Designing a minibinder against LivF

A tyrosine on one of the target's strands meets three parts of the starting binder: an early loop, the first helix and a strand. The target is bacterial LivF, the ATP-binding protein of high-affinity branched-chain amino acid transport, and the binder has 66 residues. All structures here are predictions, and each outcome comes from scoring them rather than from measurement.

Target sequence: MRLGISQVPEGRRVFPTLTVAENLMLGGYTRPPAEAAQSLDQVLRMFPRLQERGKQLAGTLSGGEQQMLAIGRSLMAKPKLLLLDEPSLGLAPIIVRDIFRSLRQIREQGMTVLLVEQNARMALKLADRGYVLETGRIALQGSARELLQSPEVQATYLGKESGAQVGAH

Starting binder: EIKYLKRLDFPKGSSSKEVFKKILKQVGKVLGISEEEIEEVVKSFKSNRSIFILASENLKWTPEDN

Predicted complex (target, then binder):
């Protein structure tokens, strides 16, 4: 029996004393071994850094690599829905770009993704539809295209970055 | 393969938990996910963040009015 929802919680929940390959295989523990092995190969191709480090202990990975591992492990169950809670939190911009590139590949392969984020620009570039919250309550919603072009979204989440303004100040 | 889902719009001021719960219930139902699994995930939801997004090649939004 497969789980319908795989959650990727905040905090990079990996098993630090198990290898990368062992962490991934735990995500597929409910599946026939041959199917899990096929999914492992697919996941490693999505995350080349993990492919290179299959025998490495997860605790020795960088934070970004641990986040990639948590996502990869969640995919091993072949969920109907992938739920991610702030996958970019605390990561360097180049790693955030790589994670969102992988999420786009996952979506393109047919996965439905529900993503909770603070990085509105990157999240909306992935999205079909977004729900923008202010102080924990809905403020805006719509298609991703409408939201990315919205002056209020830009002021709230892009222009509000501590008074971020382009200019002489 | 393509599944259709009624567009979800929320009153301004709806709480993050209410929004998450309704999105997850409708998407999960369309995807054939059990109500028990959906309720378990809703119970564990504690994130209070700036944006929720939904992305899928296989879900399409139907017009609400005709």
């Amino acid at each position: 029996m497969r789980l319908g929802i795989s959650q990727v919680p905040e905090g990079r929940r990996v098993f630090p004393t198990l290898t990368v390959a062992e962490n991934l295989m735990l995500g597929g523990y409910t599946r026939p071994p041959a199917e899990a092995a096929q999914s492992l190969d697919q996941v490693l191709r999505m995350f080349p850094r993990l492919q290179e480090r299959g025998k490495q202990l997860a605790g020795t990975l960088s934070g970004g690599e641990q986040q990639m591992l948590a996502i990869g492990r969640s995919l091993m169950a072949k969920p109907k829905l992938l739920l991610l809670d702030e996958p970019s939190l605390g990561l360097a911009p180049i790693i955030v770009r790589d994670i969102f590139r992988s999420l786009r590949q996952i979506r393109e392969q047919g996965m439905t993704v529900l993503l909770v984020e603070q990085n509105a620009r990157m999240a909306l570039k992935l999205a079909d539809r977004g729900y923008v919250l202010e102080t924990g309550r809905i403020a805006l919603q719509g298609s991703a295209r409408e939201l990315l072009q919205s002056p209020e979204v830009q002021a709230t989440y892009l222009g509000k970055e501590s008074g971020a303004q382009v200019g002489a100040h | 393969e393509i599944k259709y889902l009624k567009r979800l719009d929320f009153p301004k001021g709806s709480s993050s938990k209410e929004v998450f719960k309704k999105i997850l219930k409708q998407v999960g139902k369309v995807l054939g996910i059990s109500e028990e699994e959906i309720e378990e995930v809703v119970k564990s939801f504690k994130s209070n963040r700036s944006i929720f997004i939904l992305a899928s090649e296989n879900l399409k939004w139907t017009p609400e009015d005709n």

That tyrosine is Y131, and binder residues F10, V19 and I23 rest against it. The binder's second strand pairs with the target's backbone, while its second helix lies along target I5 and Q7. Each step makes one or more substitutions in the parent, the best design so far.

S16A is predicted to boost binding and gives the new parent. In the binder's first helix, both serine and alanine make a backbone hydrogen bond with target G136, and elsewhere binder E37 gains contact with target L3. Alanine's preference for helices may help, but the local contacts do not explain the gain.

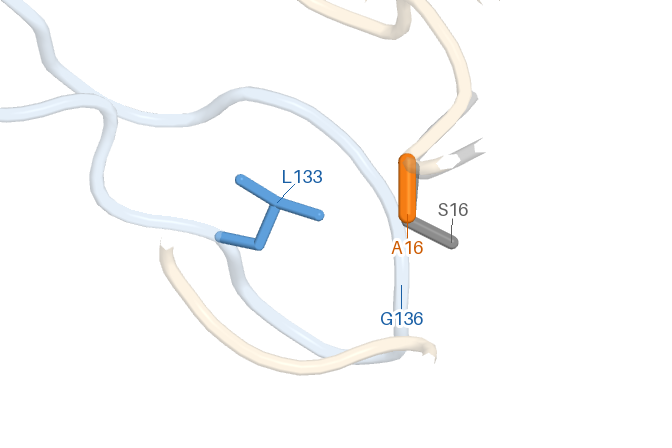
S16A near target L133 and G136, with the old side chain gray, the new one orange and target residues blue. Dashes in these pictures mark polar contacts in a single prediction; some don't hold up in repeat predictions, and the text doesn't count them.

L54I/S56P is superior by the score, and both substitutions are kept. In the second strand, isoleucine retains leucine's backbone bond to target V113 and its packing against V113, L115, L126 and A127, and also reaches R107. In the following loop, proline trades serine's hydrogen bonds to target T112 for packing, while staying against G110 and M111. A closer nonpolar fit may be responsible, though this step cannot separate the two changes.

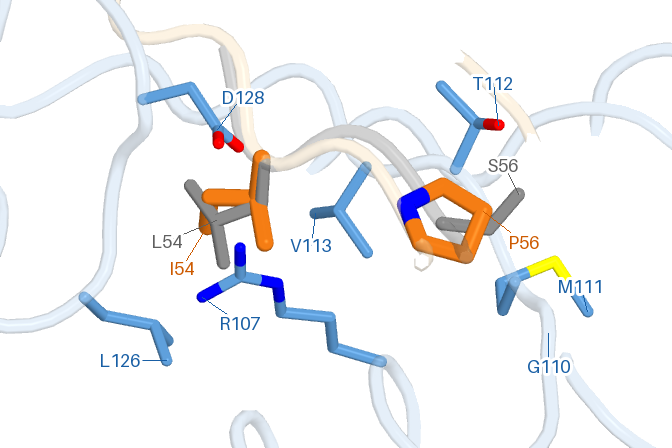
L54I/S56P with target R107, T112, V113 and L126.

V41W/A55K scores about level with the parent and is not kept. Tryptophan in the second helix stays against target I5 and exchanges Q7 for L83. The loop lysine preserves alanine's backbone bonds to target R107 and D128 and adds packing against D128. The larger side chains appear to redistribute contact without net benefit.

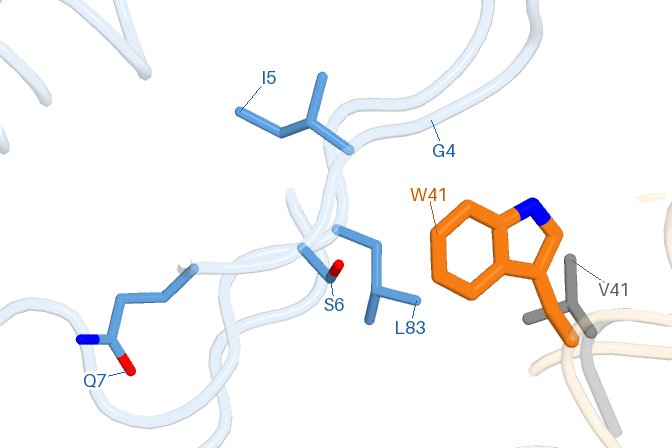
V41W with target I5, Q7 and L83.

I23R/L59N is predicted to diminish binding, so the parent stands. Arginine in the first helix hydrogen-bonds to target Y131 but loses isoleucine's contact with L114. In the third strand, asparagine only grazes target T112, where leucine sits snugly. Putting polar groups in place of hydrophobic packing is the likely cost, and either substitution could be responsible.

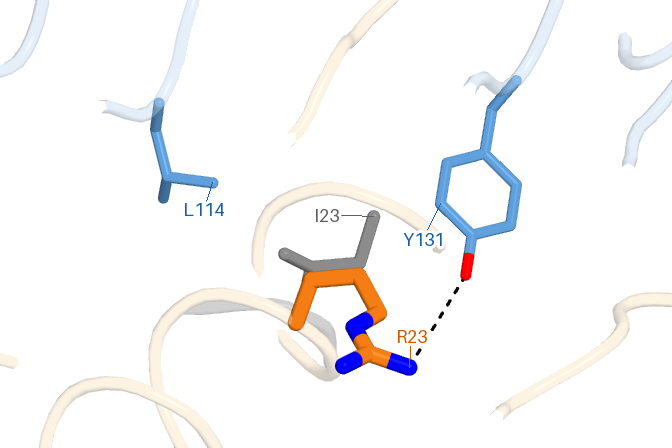
I23R with target L114 and Y131.

L31H leaves predicted binding about the same and is set aside. Leucine at the end of the first helix touches target K80, L81 and T112. Histidine keeps only T112, adding a hydrogen bond to it, and binder G32 loses its backbone bond to target K80. The new bond may offset those losses.

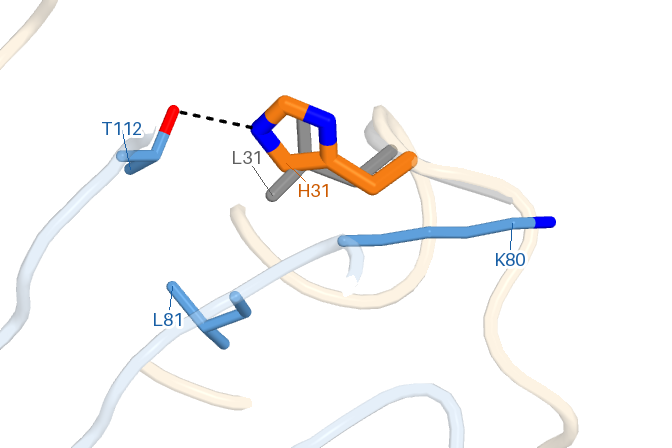
L31H with target K80, L81 and T112.

With K12L/V41M, the score is essentially unchanged and the parent stays. Leucine settles against target A139, which the loop lysine only brushes. Methionine keeps valine's contacts with target I5 and Q7 and extends to L83. The added nonpolar contact brings no evident advantage.

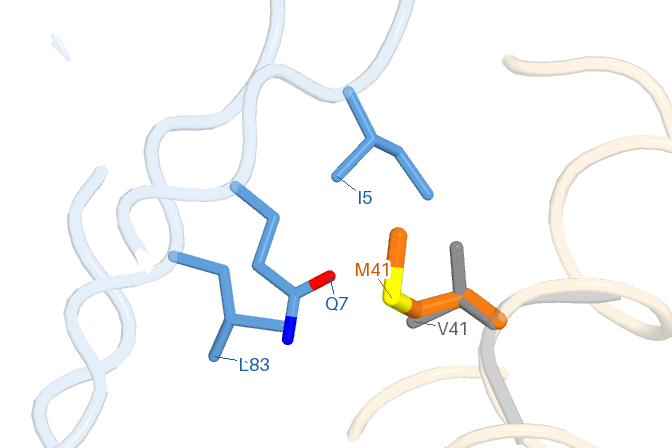
V41M with target I5, Q7 and L83.

E37R/E40M is neither superior nor inferior by the score and is not adopted. In the second helix, arginine still touches target I5 but lacks glutamate's hydrogen bonds to the backbone of G4 and I5. Methionine gives up E40's salt bridge to target R2 and finds no lasting partner. These polar links seem dispensable, perhaps because water competes for them.

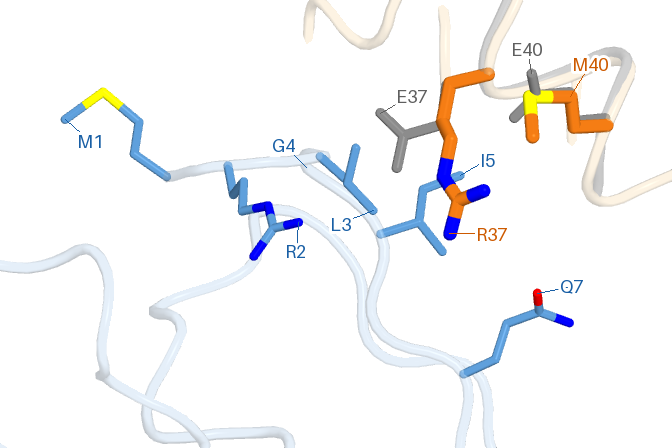
E37R/E40M with target R2, L3, G4 and I5.

R49K/I54L makes no clear difference to predicted binding, and the parent is retained. Lysine, in the loop before the second strand, lies against target E86, V116 and Q118 as arginine does, but without the salt bridge to E86. Leucine at 54 matches isoleucine's contacts. This hints that P56 matters more to the earlier paired gain, although the accompanying R49K prevents a clean comparison.

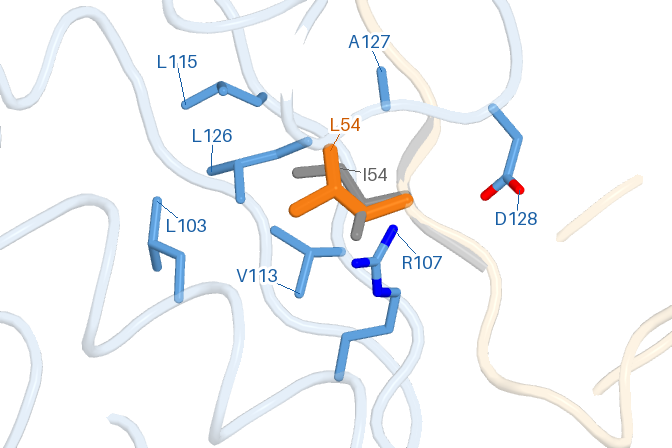
I54L with target R107, V113, L115 and L126.

I33L/I54K is inferior by the score and is discarded. Leucine at loop position 33 keeps the same target partners, G4, I5, K80 and L81. Lysine at 54 holds the backbone bond and forms a salt bridge with target D128, but of isoleucine's packing partners only L126 remains. Binder L24 and L31 also lose packing. A charge seems poorly suited to the largely hydrophobic patch around position 54, though I33L may share the blame.

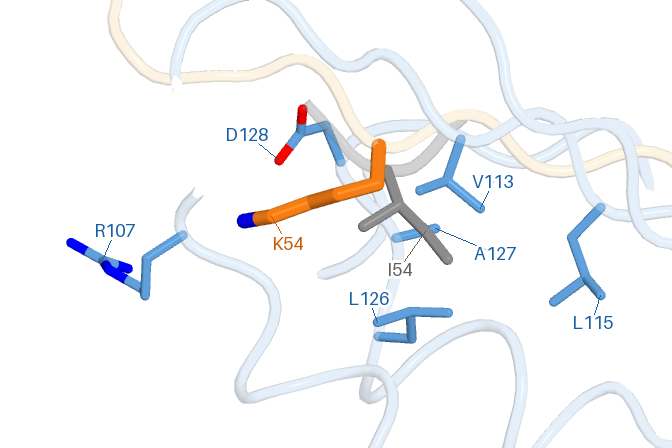
I54K with target V113, L115, L126 and D128.

R49Y roughly ties with the parent, which remains in place. Tyrosine loses the salt bridge to target E86 and the contact with V116, but still lies against E86 and Q118 and hydrogen-bonds to the latter. A positive charge therefore appears optional in this loop position.

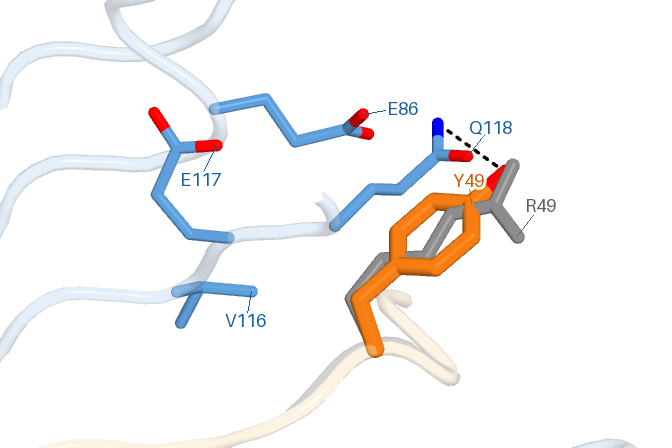
R49Y with target E86, V116 and Q118.

V41Y has little effect on predicted binding and is not carried forward. Like methionine, tyrosine adds target L83 to the existing I5 and Q7 contacts. This part of the second helix apparently has room for large side chains without rewarding them.

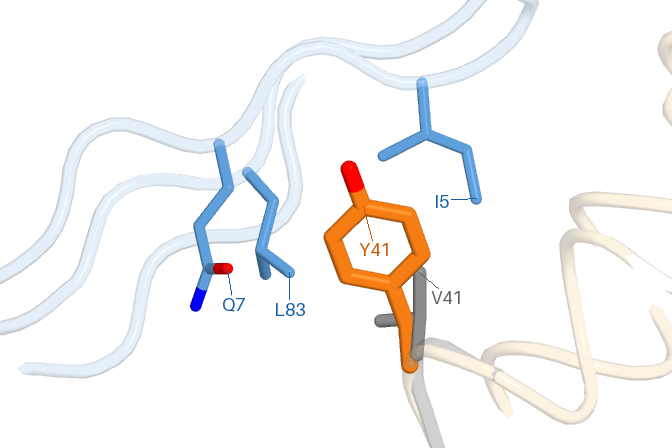
V41Y with target I5, Q7 and L83.

After K12V, the score is much the same, so lysine stays. Both side chains only skim target I138 and A139, which suggests that this loop position contributes little and fits the neutral result with leucine.

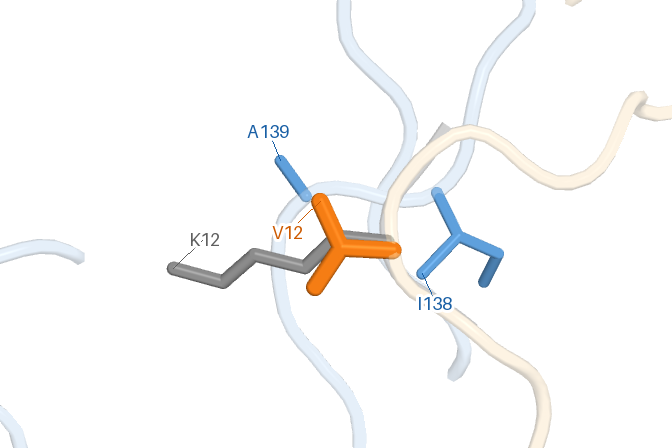
K12V with target I138 and A139.

L59I is on a par with the parent by the score and is not kept. Either isomer rests against target T112 from the third strand, so the position of the side chain's branch seems unimportant.

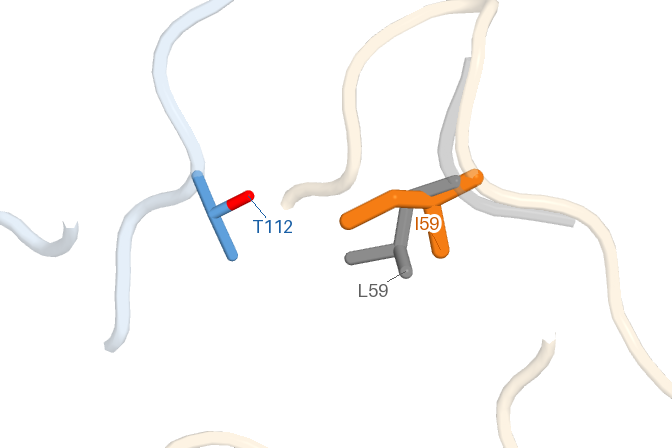
L59I with target T112.

F10N/S44E is predicted to diminish binding sharply and is rejected. Phenylalanine packs against target Y131 and makes a backbone hydrogen bond to Q141, whereas asparagine holds no stable contact. Its neighbors let go too: binder L8 loses its backbone bond to Y131, and binder D9 its salt bridge to R129 and contact with Q141. Position 44, in the second helix, hardly reaches target Q7 before or after. The likeliest reading is that the aromatic ring anchors the loop, although F10N is not tested alone.

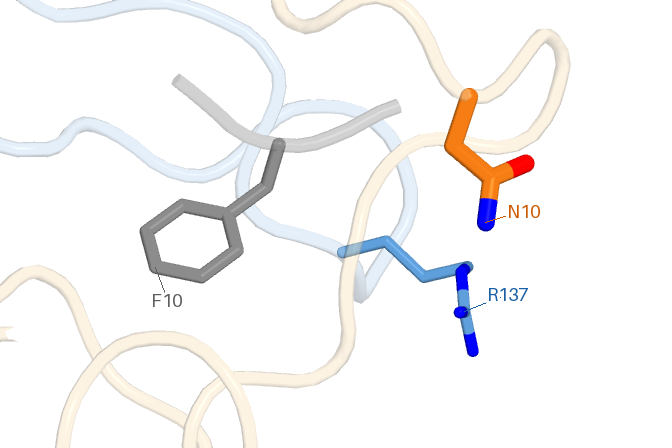
F10N with target R137, the old binder overlaid on the new pose.

A16S/R49F yields about the same predicted binding, leaving the parent in place. Serine keeps the backbone bond to target G136. Phenylalanine touches target E86 and Q118 but gives up V116 and the salt bridge. Since serine returns without an evident penalty, alanine's earlier advantage may depend on context, or R49F may compensate for its loss.

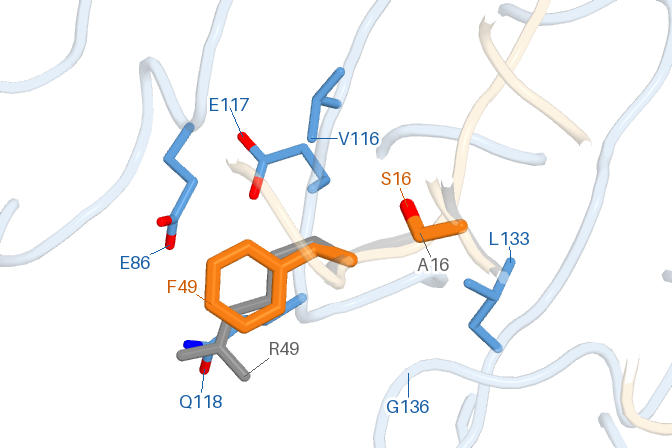
A16S/R49F with target E86, V116, Q118 and G136.

L8E/P11A does not appreciably move the score and is not adopted. Glutamate preserves the bond to target Y131, which runs through the binder's backbone, and alanine is as marginal to target I138 as proline is. These loop positions probably tolerate change because their side chains do little at the interface.

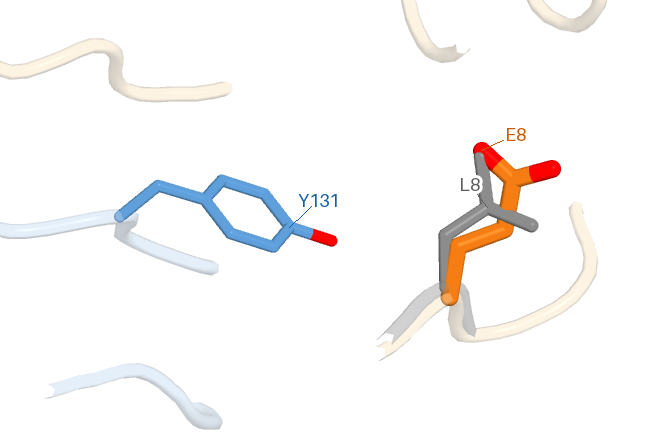
L8E with target Y131.

The best design overall is S16A/L54I/S56P. It is superior to the starting binder by the score, and its interface is predicted with confidence.

Final binder: EIKYLKRLDFPKGSSAKEVFKKILKQVGKVLGISEEEIEEVVKSFKSNRSIFIIAPENLKWTPEDN

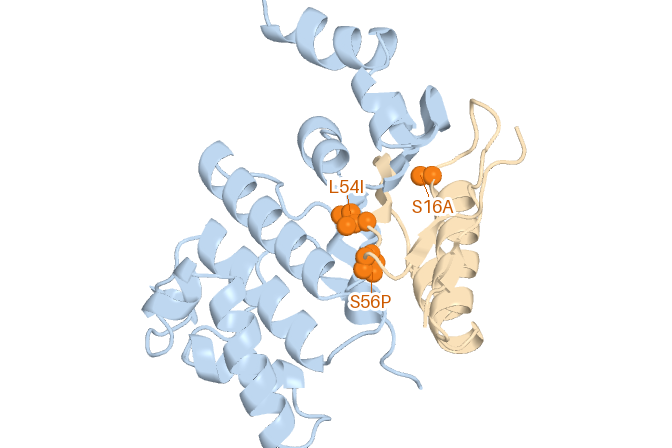
The whole final complex, with the target pale blue, the binder pale orange and the S16A/L54I/S56P side chains as orange spheres.

The predictions favor a binder that pairs its backbone with LivF's strands, here through residues 50 to 54, and surrounds that pairing with hydrophobic side chains. Around target Y131, they favor keeping the aromatic F10 and an aliphatic residue at 23, which also reaches target L114. Binder position 54 suits isoleucine or leucine against target V113, L115 and L126. Beside target T112, the preferred design has proline at 56, with leucine or isoleucine serving equally at 59. Alanine at 16 is favored, with less consistent support.

Binder positions 8, 11, 12, 31, 37, 40, 41, 49 and 55 accept the replacements tried, without predicted gain from extra bulk or altered charge. The change to avoid is a polar or charged residue in place of hydrophobic packing, most of all at 10 and probably at 23, 54 and 59, though that evidence comes from paired substitutions. In these models, a new hydrogen bond at 23 or salt bridge at 54 does not rescue a design that gives up the packing there.